A tryptophan sits among aromatic and basic neighbours on a helix of the target, a DUF1249 domain-containing protein from Gammaproteobacteria.

Target sequence: MLGSGYRLWHGEAPRSFAGLMAVYESNYRRLLVLAPGLDTLEAAVSRVPGCLDLHLRVLERHRYTTLLHLTYYFDEPGGGLRADPDLTIRVYHDARQAEAVACTRPQRGGGEGCTLAGRWRMNRFLEKWLAYCLAQGHGFPPAARPRRARLAAADPAVP

Starting minibinder, 86 residues: SKKEFKALMKELEEAKEMYDSVKAEIAKAEEEAEEEGDDEELADKIEDLYFLLFDLFQKIFFLAKQLRKVAEESGGSDDDDYFFSQ

Co-folded model of the target and the binder:
Amino acid sequence: MLGSGYRLWHGEAPRSFAGLMAVYESNYRRLLVLAPGLDTLEAAVSRVPGCLDLHLRVLERHRYTTLLHLTYYFDEPGGGLRADPDLTIRVYHDARQAEAVACTRPQRGGGEGCTLAGRWRMNRFLEKWLAYCLAQGHGFPPAARPRRARLAAADPAVP
Amino acid sequence: SKKEFKALMKELEEAKEMYDSVKAEIAKAEEEAEEEGDDEELADKIEDLYFLLFDLFQKIFFLAKQLRKVAEESGGSDDDDYFFSQ
């Protein structure tokens, strides 16, 4: 029985700091299931028949954080508005947390995500969206990593 | 078949009507959320509506592809392409 883990899901108060941290931890775990090779990804598309295409793009990679973009891209029937989600996600590697920080429109997303309640809403949405994508069978499998390229970047004679 | 095509058209129209209704409900709920601020139940409602919208759009997309397939099998070529405008 996984009682302690299950209790964390039920014991955290909505829109509390502890609840938000629990959501960030959940988002990290789901993101790694979705993209297990995140440490080497730059851009990828996940395509599942009958589902919207899911796009992932790494925007910045730093020593302790990664900033990435996750979105659905599509045109509505009749040539209408593109419907998003379109989220920028910051991954804190040592803390094992992932946070939805802003939309792609900086003026609109930045102010609304600053409060605890705003961050809660955004990250609860990301949590549900990641679960939704995983349930549909989305994933970004890791690319084969050439061992010689990792060990000796100046050695082009790899088998 | 003609019966299959007509059934798919009916399903597509119903899904489109539901899609438009859910979009309107989201717009109404988001406007209400700006007025009330920290309503957890309203935030959960909005999130659930967005996932319903995604399900409906995927259903519409699937039905439109099936209709195109059925129309092509019947040899008719003046299909209604406005759902395939991408």

All structures and binding outcomes here are computed, not measured. Each candidate is made from the running best, and mutated residues always belong to the binder.

Problem 1. The starting design has no reliable pose, so its contacts are unknown. Is predicted binding better with Phe51 to Tyr and Phe54 to Gln, both in helix 2?

Solution. No, worse. This candidate also lacks a reliable pose, so contacts cannot explain the result.

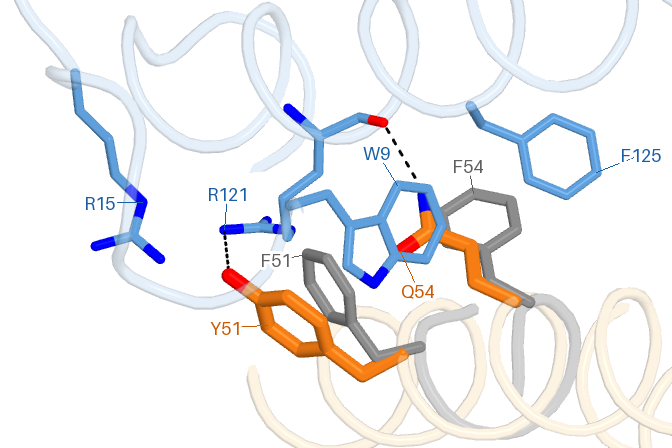
Phe51 to Tyr and Phe54 to Gln, with old side chains gray, new ones orange, and target Trp9, Arg15, Arg121 and Phe125 blue. Only one of the repeated predictions is pictured each time, with dashes for its possible hydrogen bonds; some don't hold up in repeat predictions, and the text doesn't count them.

Problem 2. Could Phe57 to Glu in helix 2, with Ser85 to Asn in a loop, boost the starting design's affinity?

Solution. Yes, predicted binding improves greatly, and this becomes the running best. The contacts do not say why: Glu57 lies near the like-charged target Asp84, and Asn85 makes no lasting contact.

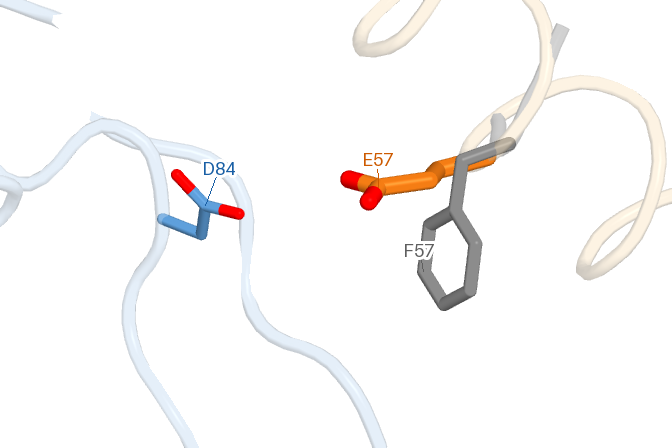
Phe57 to Glu beside target Asp84.

Problem 3. In helix 2, binder Glu40 forms a salt bridge with target Arg15, while binder Phe51 rests against target Phe125, Lys128, Trp129 and Tyr132. Does Glu40 to Tyr with Phe51 to Tyr worsen predicted binding?

Solution. Yes, greatly, and the pose becomes uncertain. Losing the charge pair or forcing a hydroxyl into an aromatic patch could be responsible.

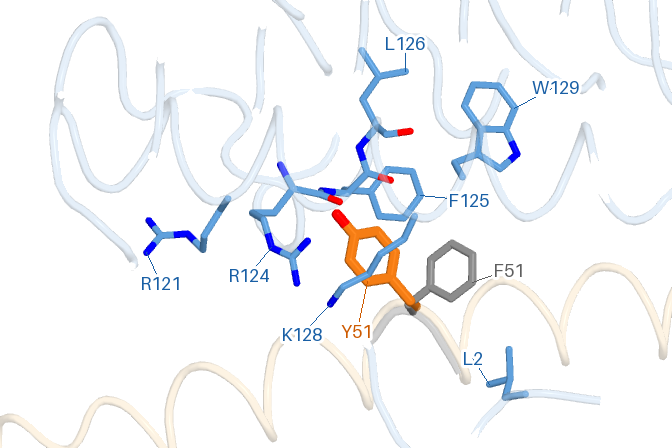
Phe51 to Tyr with target Phe125, Lys128 and Trp129.

Problem 4. Further along helix 2, binder Phe54 touches target Tyr72, Pro85, Arg108, Phe125 and Trp129, and binder Phe62 meets target Gly50. Are Phe54 to Ala and Phe62 to Gln together positive, negative or null for affinity?

Solution. Strongly negative, by prediction, with no dependable pose. Alanine probably leaves the ring's space unfilled, though Gln62 may contribute.

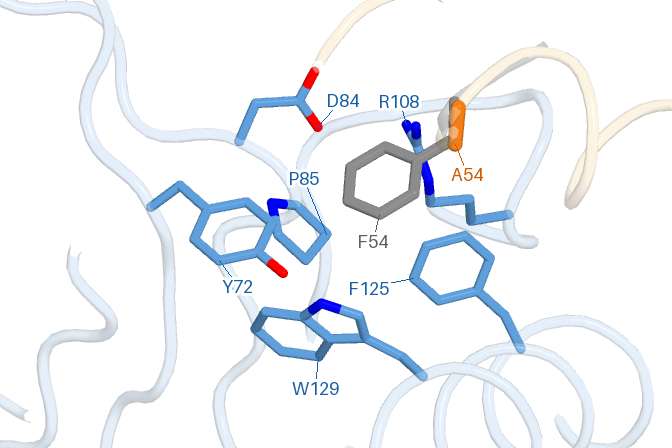
Phe54 to Ala with target Tyr72, Pro85, Phe125 and Trp129.

Problem 5. At those same two contacts, do Phe54 to Tyr and Phe62 to Arg make a stronger binder than the running best?

Solution. Yes, it is predicted to be stronger, and both mutations carry forward. Tyr54 lies against target Tyr72, Phe74, Asp84 and Tyr132 and hydrogen-bonds to Asp84, while Arg62 hydrogen-bonds to the target's Gly50 backbone. The pose shifts: binder Asp38 now pairs with target Arg15, binder Asp44 trades Arg15 for target Lys128, and binder Glu47 leaves target Arg15 and Trp120 for Phe125. The new hydrogen bonds plausibly help, but neither mutation can be credited alone.

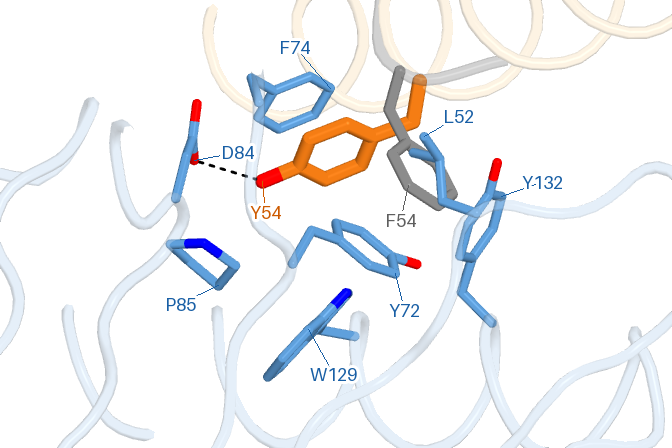
Phe54 to Tyr with target Tyr72, Phe74, Asp84 and Tyr132.

Problem 6. Binder Phe51 and Tyr54 now both lean on target Tyr132 and neighbouring rings. What do Phe51 to Met and Tyr54 to Arg do to affinity?

Solution. Predicted affinity falls sharply, and no convincing pose remains. Flexible chains probably substitute poorly for flat rings here, even though arginine could in principle pair with target Asp84.

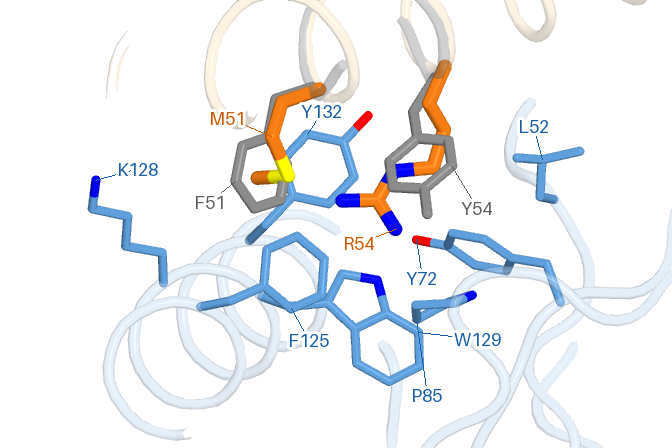
Phe51 to Met and Tyr54 to Arg with target Tyr72, Trp129 and Tyr132.

Problem 7. Binder Ala43, in helix 2, touches target Arg121, and binder Tyr54 bonds to target Asp84. Is binding better with Ala43 to Trp and Tyr54 to Phe?

Solution. No, it is predicted to be about the same, so neither is kept. In a shifted pose, Trp43 reaches target Gln107, Arg108 and Arg121, while Phe54 contacts target Tyr72, Trp129 and Tyr132. Either the lost hydrogen bond matters little or the tryptophan compensates.

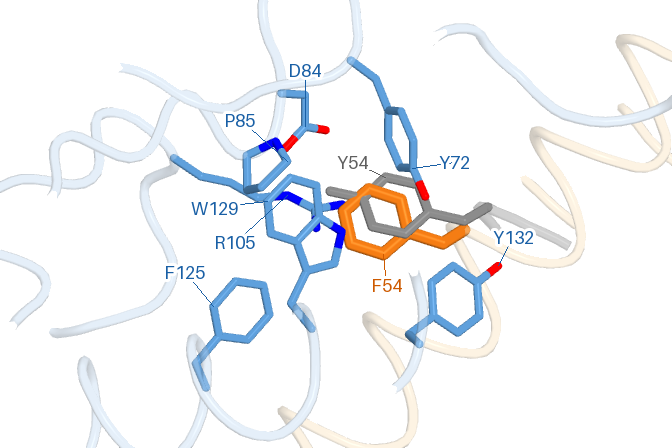
Tyr54 to Phe with target Tyr72, Asp84, Trp129 and Tyr132.

Problem 8. Binder Asp38, in a loop, and Glu40 both pair with target Arg15, and Glu40 also touches target Trp120. Could Asp38 to Tyr and Glu40 to Met boost affinity?

Solution. No, they reduce predicted binding. The pose moves, Tyr38 hydrogen-bonds to target Arg121, and Met40 only grazes target Arg7 and Trp9. These contacts seem a poor exchange for the salt bridges.

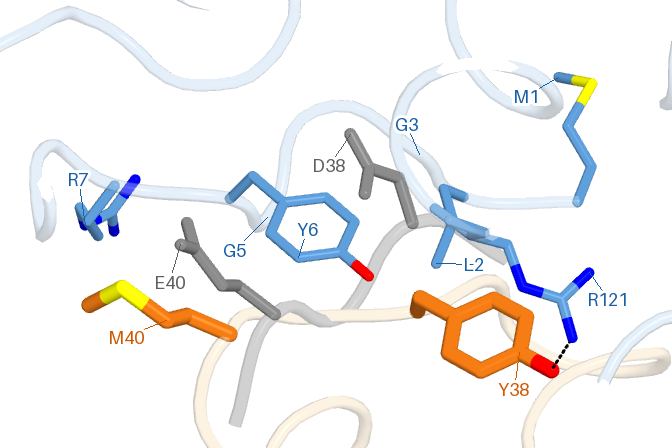
Asp38 to Tyr and Glu40 to Met with target Tyr6, Arg7 and Arg121.

Problem 9. Binder Asp55, in helix 2, hydrogen-bonds to target Tyr132, while binder Glu40 holds target Arg15. Is a candidate with Glu40 to Gln and Asp55 to Ile worse at binding?

Solution. No, the predictions are comparable, and the running best stays. In a different pose, Gln40 hydrogen-bonds to Arg15 and Ile55 rests on Tyr132. Neither charge appears essential when such contacts replace it.

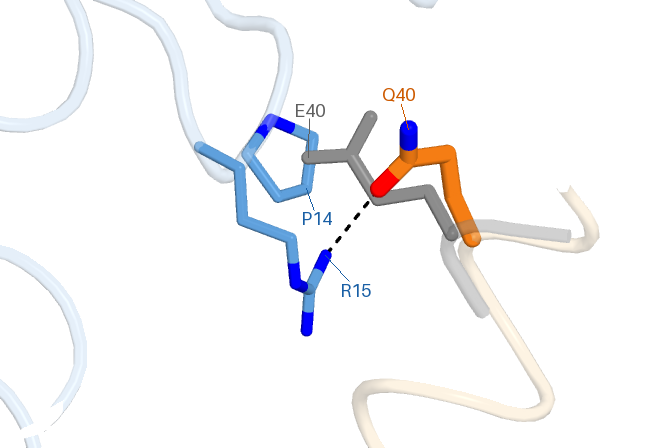
Glu40 to Gln with target Pro14 and Arg15.

Problem 10. Binder Tyr50, in helix 2, lies against target Arg105, and binder Tyr54 sits among target Tyr72, Phe74 and Tyr132. Are Tyr50 to Trp and Tyr54 to Trp positive, negative or null for affinity?

Solution. Strongly negative in the model. Trp50 touches target Arg105 and Pro106. Trp54 keeps the bond to target Asp84 but exchanges its former ring partners for target Pro85, Arg105, Phe125 and Trp129. The larger ring may not fit tyrosine's place, although its effect is not isolated.

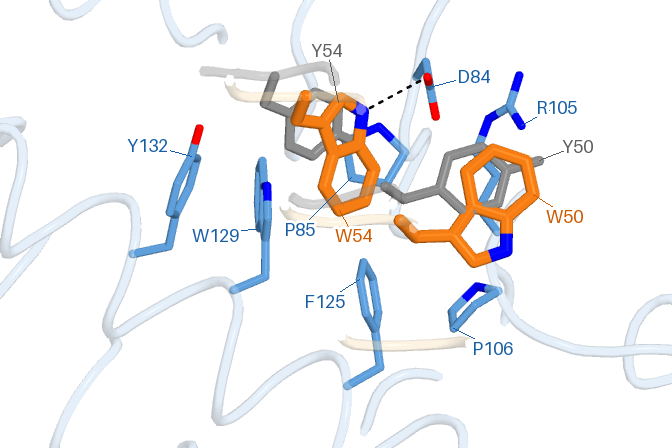
Tyr50 to Trp and Tyr54 to Trp with target Asp84, Arg105, Pro106 and Trp129.

Problem 11. Binder Phe51 covers target Trp129 and its neighbours, and binder Tyr54 reaches target Asp84. Do Phe51 to Gln and Tyr54 to Lys give a stronger binder?

Solution. No, it is predicted to be much weaker and cannot be placed reliably. Polar chains likely fail to cover this largely aromatic surface.

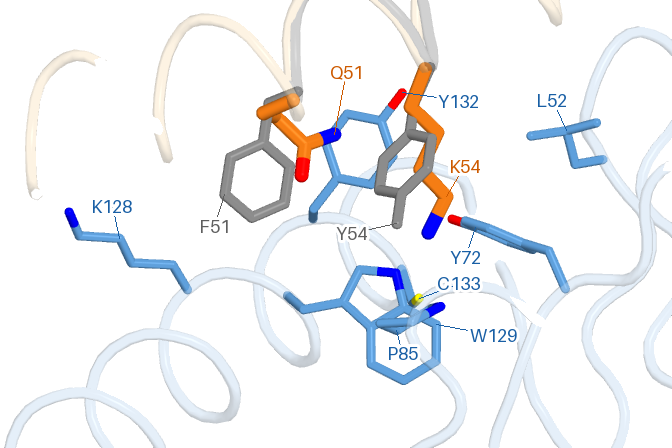
Phe51 to Gln and Tyr54 to Lys with target Tyr72, Trp129 and Tyr132.

Problem 12. With binder Tyr50 against target Arg105 and binder Tyr54 among the target's rings, how do Tyr50 to Leu and Tyr54 to Arg affect affinity?

Solution. Computed affinity drops steeply, leaving no trustworthy pose. Binder Phe51 is intact this time, which strengthens the suspicion that position 54 needs a ring, though Leu50 may share the blame.

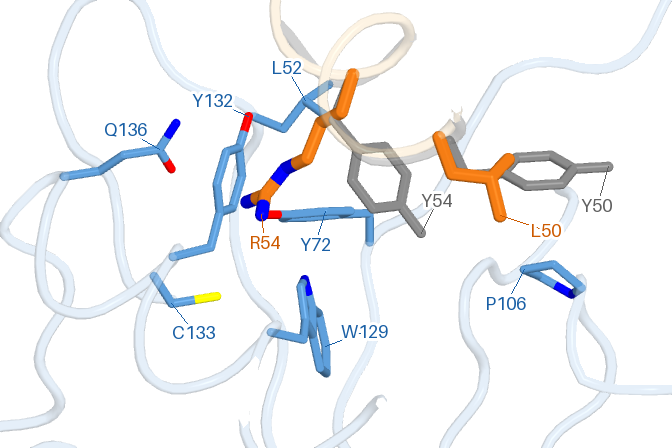
Tyr50 to Leu and Tyr54 to Arg with target Tyr72, Pro106 and Tyr132.

Problem 13. Binder Glu40 engages target Arg15 and Trp120, and binder Asp55 bonds to target Tyr132. Is binding better with Glu40 to Leu and Asp55 to Glu?

Solution. No, predicted binding is far worse. Leu40 and Glu55 touch Arg15 and Tyr132 respectively, without polar bonds. The pose shifts, and binder Asp38 and Asp44 lose their salt bridges, which new packing elsewhere apparently cannot offset. Together with the Tyr, Met and Gln candidates, this suggests that position 40 needs to bond with Arg15.

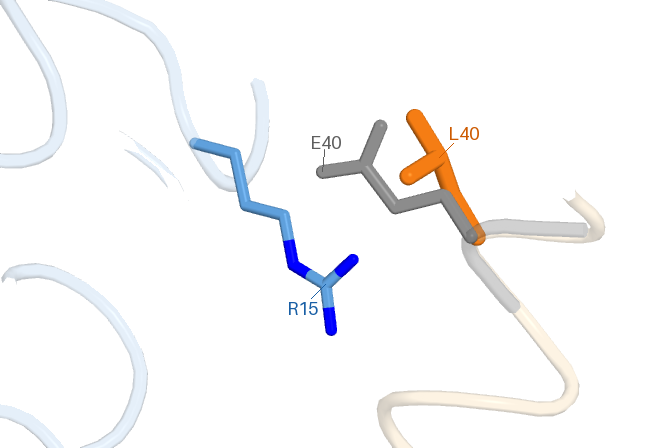
Glu40 to Leu beside target Arg15.

Problem 14. In helix 2, binder Glu57 touches target Phe74. Binder Gln58 lies against target Cys51 and Leu52, hydrogen-bonding to the Leu52 backbone and to target Tyr132 and Gln136. Could Glu57 to Gln and Gln58 to Met boost affinity?

Solution. No, modelled binding declines. Both keep their packing, but methionine cannot reproduce glutamine's hydrogen bonds, a likely cause. Binder Asp38 also loses its bridge to target Arg15.

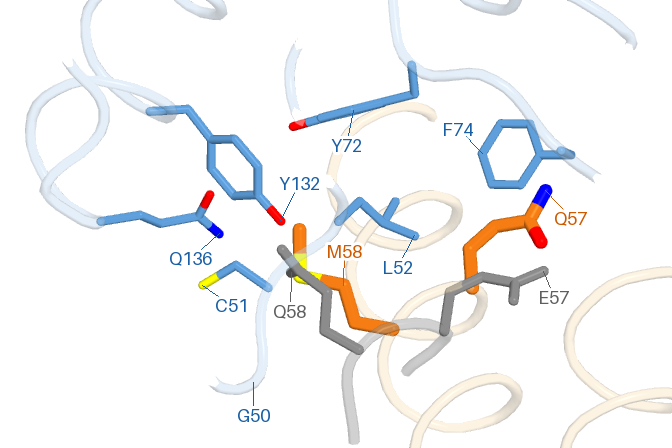
Glu57 to Gln and Gln58 to Met with target Leu52, Phe74, Tyr132 and Gln136.

Problem 15. Binder Glu47, in helix 2, touches target Phe125 and forms a salt bridge with target Lys128. Does Glu47 to Phe worsen binding?

Solution. No, predicted binding is better, giving a new running best. Phe47 nestles against target Arg121, Arg124, Phe125 and Lys128, and binder Glu40 gains contact with target Pro14. This lone mutation earns the credit, probably because covering a ring and the hydrocarbon stems of basic residues outweighs the charge pair.

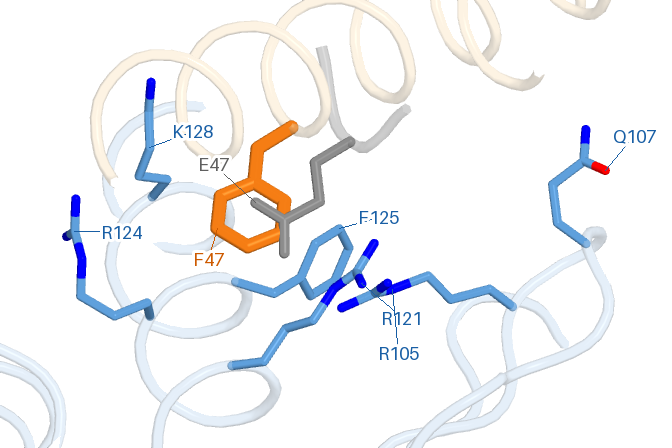
Glu47 to Phe with target Arg121, Arg124, Phe125 and Lys128.

Problem 16. Binder Ala33, in helix 1, has no consistent target contact, while binder Asp38 pairs with target Arg15. Do Ala33 to Glu and Asp38 to Glu give a stronger binder?

Solution. Yes, the prediction is stronger, and both are kept. Glu33 forms a salt bridge with target Arg121, and Glu38 preserves the one to Arg15. The added pair is a plausible reason, though the longer reach at position 38 may also help.

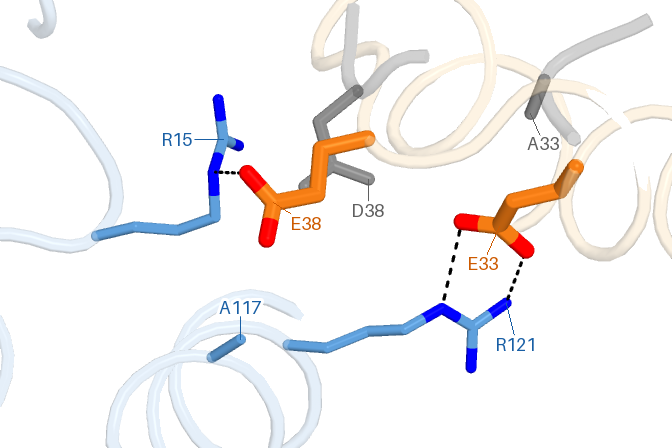
Ala33 to Glu and Asp38 to Glu with target Arg15, Ala117 and Arg121.

This last candidate is the best overall, with a confidently modelled interface and far better predicted binding than the start.

Final sequence: SKKEFKALMKELEEAKEMYDSVKAEIAKAEEEEEEEGEDEELADKIFDLYFLLYDLEQKIFRLAKQLRKVAEESGGSDDDDYFFNQ

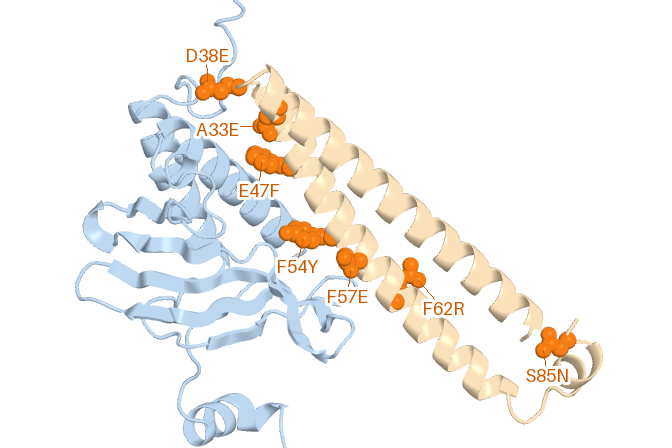
The final complex, with the target pale blue, the binder pale orange, and side chains that differ from the start as orange spheres.

For this target, the predictions favor a helix with an aromatic centre: binder Phe47 and Phe51 along the target helix bearing Phe125 and Trp129, and binder Tyr54 reaching target Tyr72, Phe74 and Asp84. Phenylalanine may also serve at 54. Nearby, they favor keeping binder Glu57 and Gln58 by target Leu52. Around this centre they favor acids facing the target's bases: Glu33 to Arg121, Glu34 to Arg108, Glu38 and Glu40 to Arg15, Asp44 to Arg124, and Asp48 to Lys128, although binder positions 34, 44 and 48 are untested.

The warnings come from paired mutations and so remain tentative. The predictions disfavor replacing binder Phe51, putting tryptophan or a non-aromatic residue at 54, and giving position 40 a hydrophobic or aromatic side chain in place of one that bonds to target Arg15.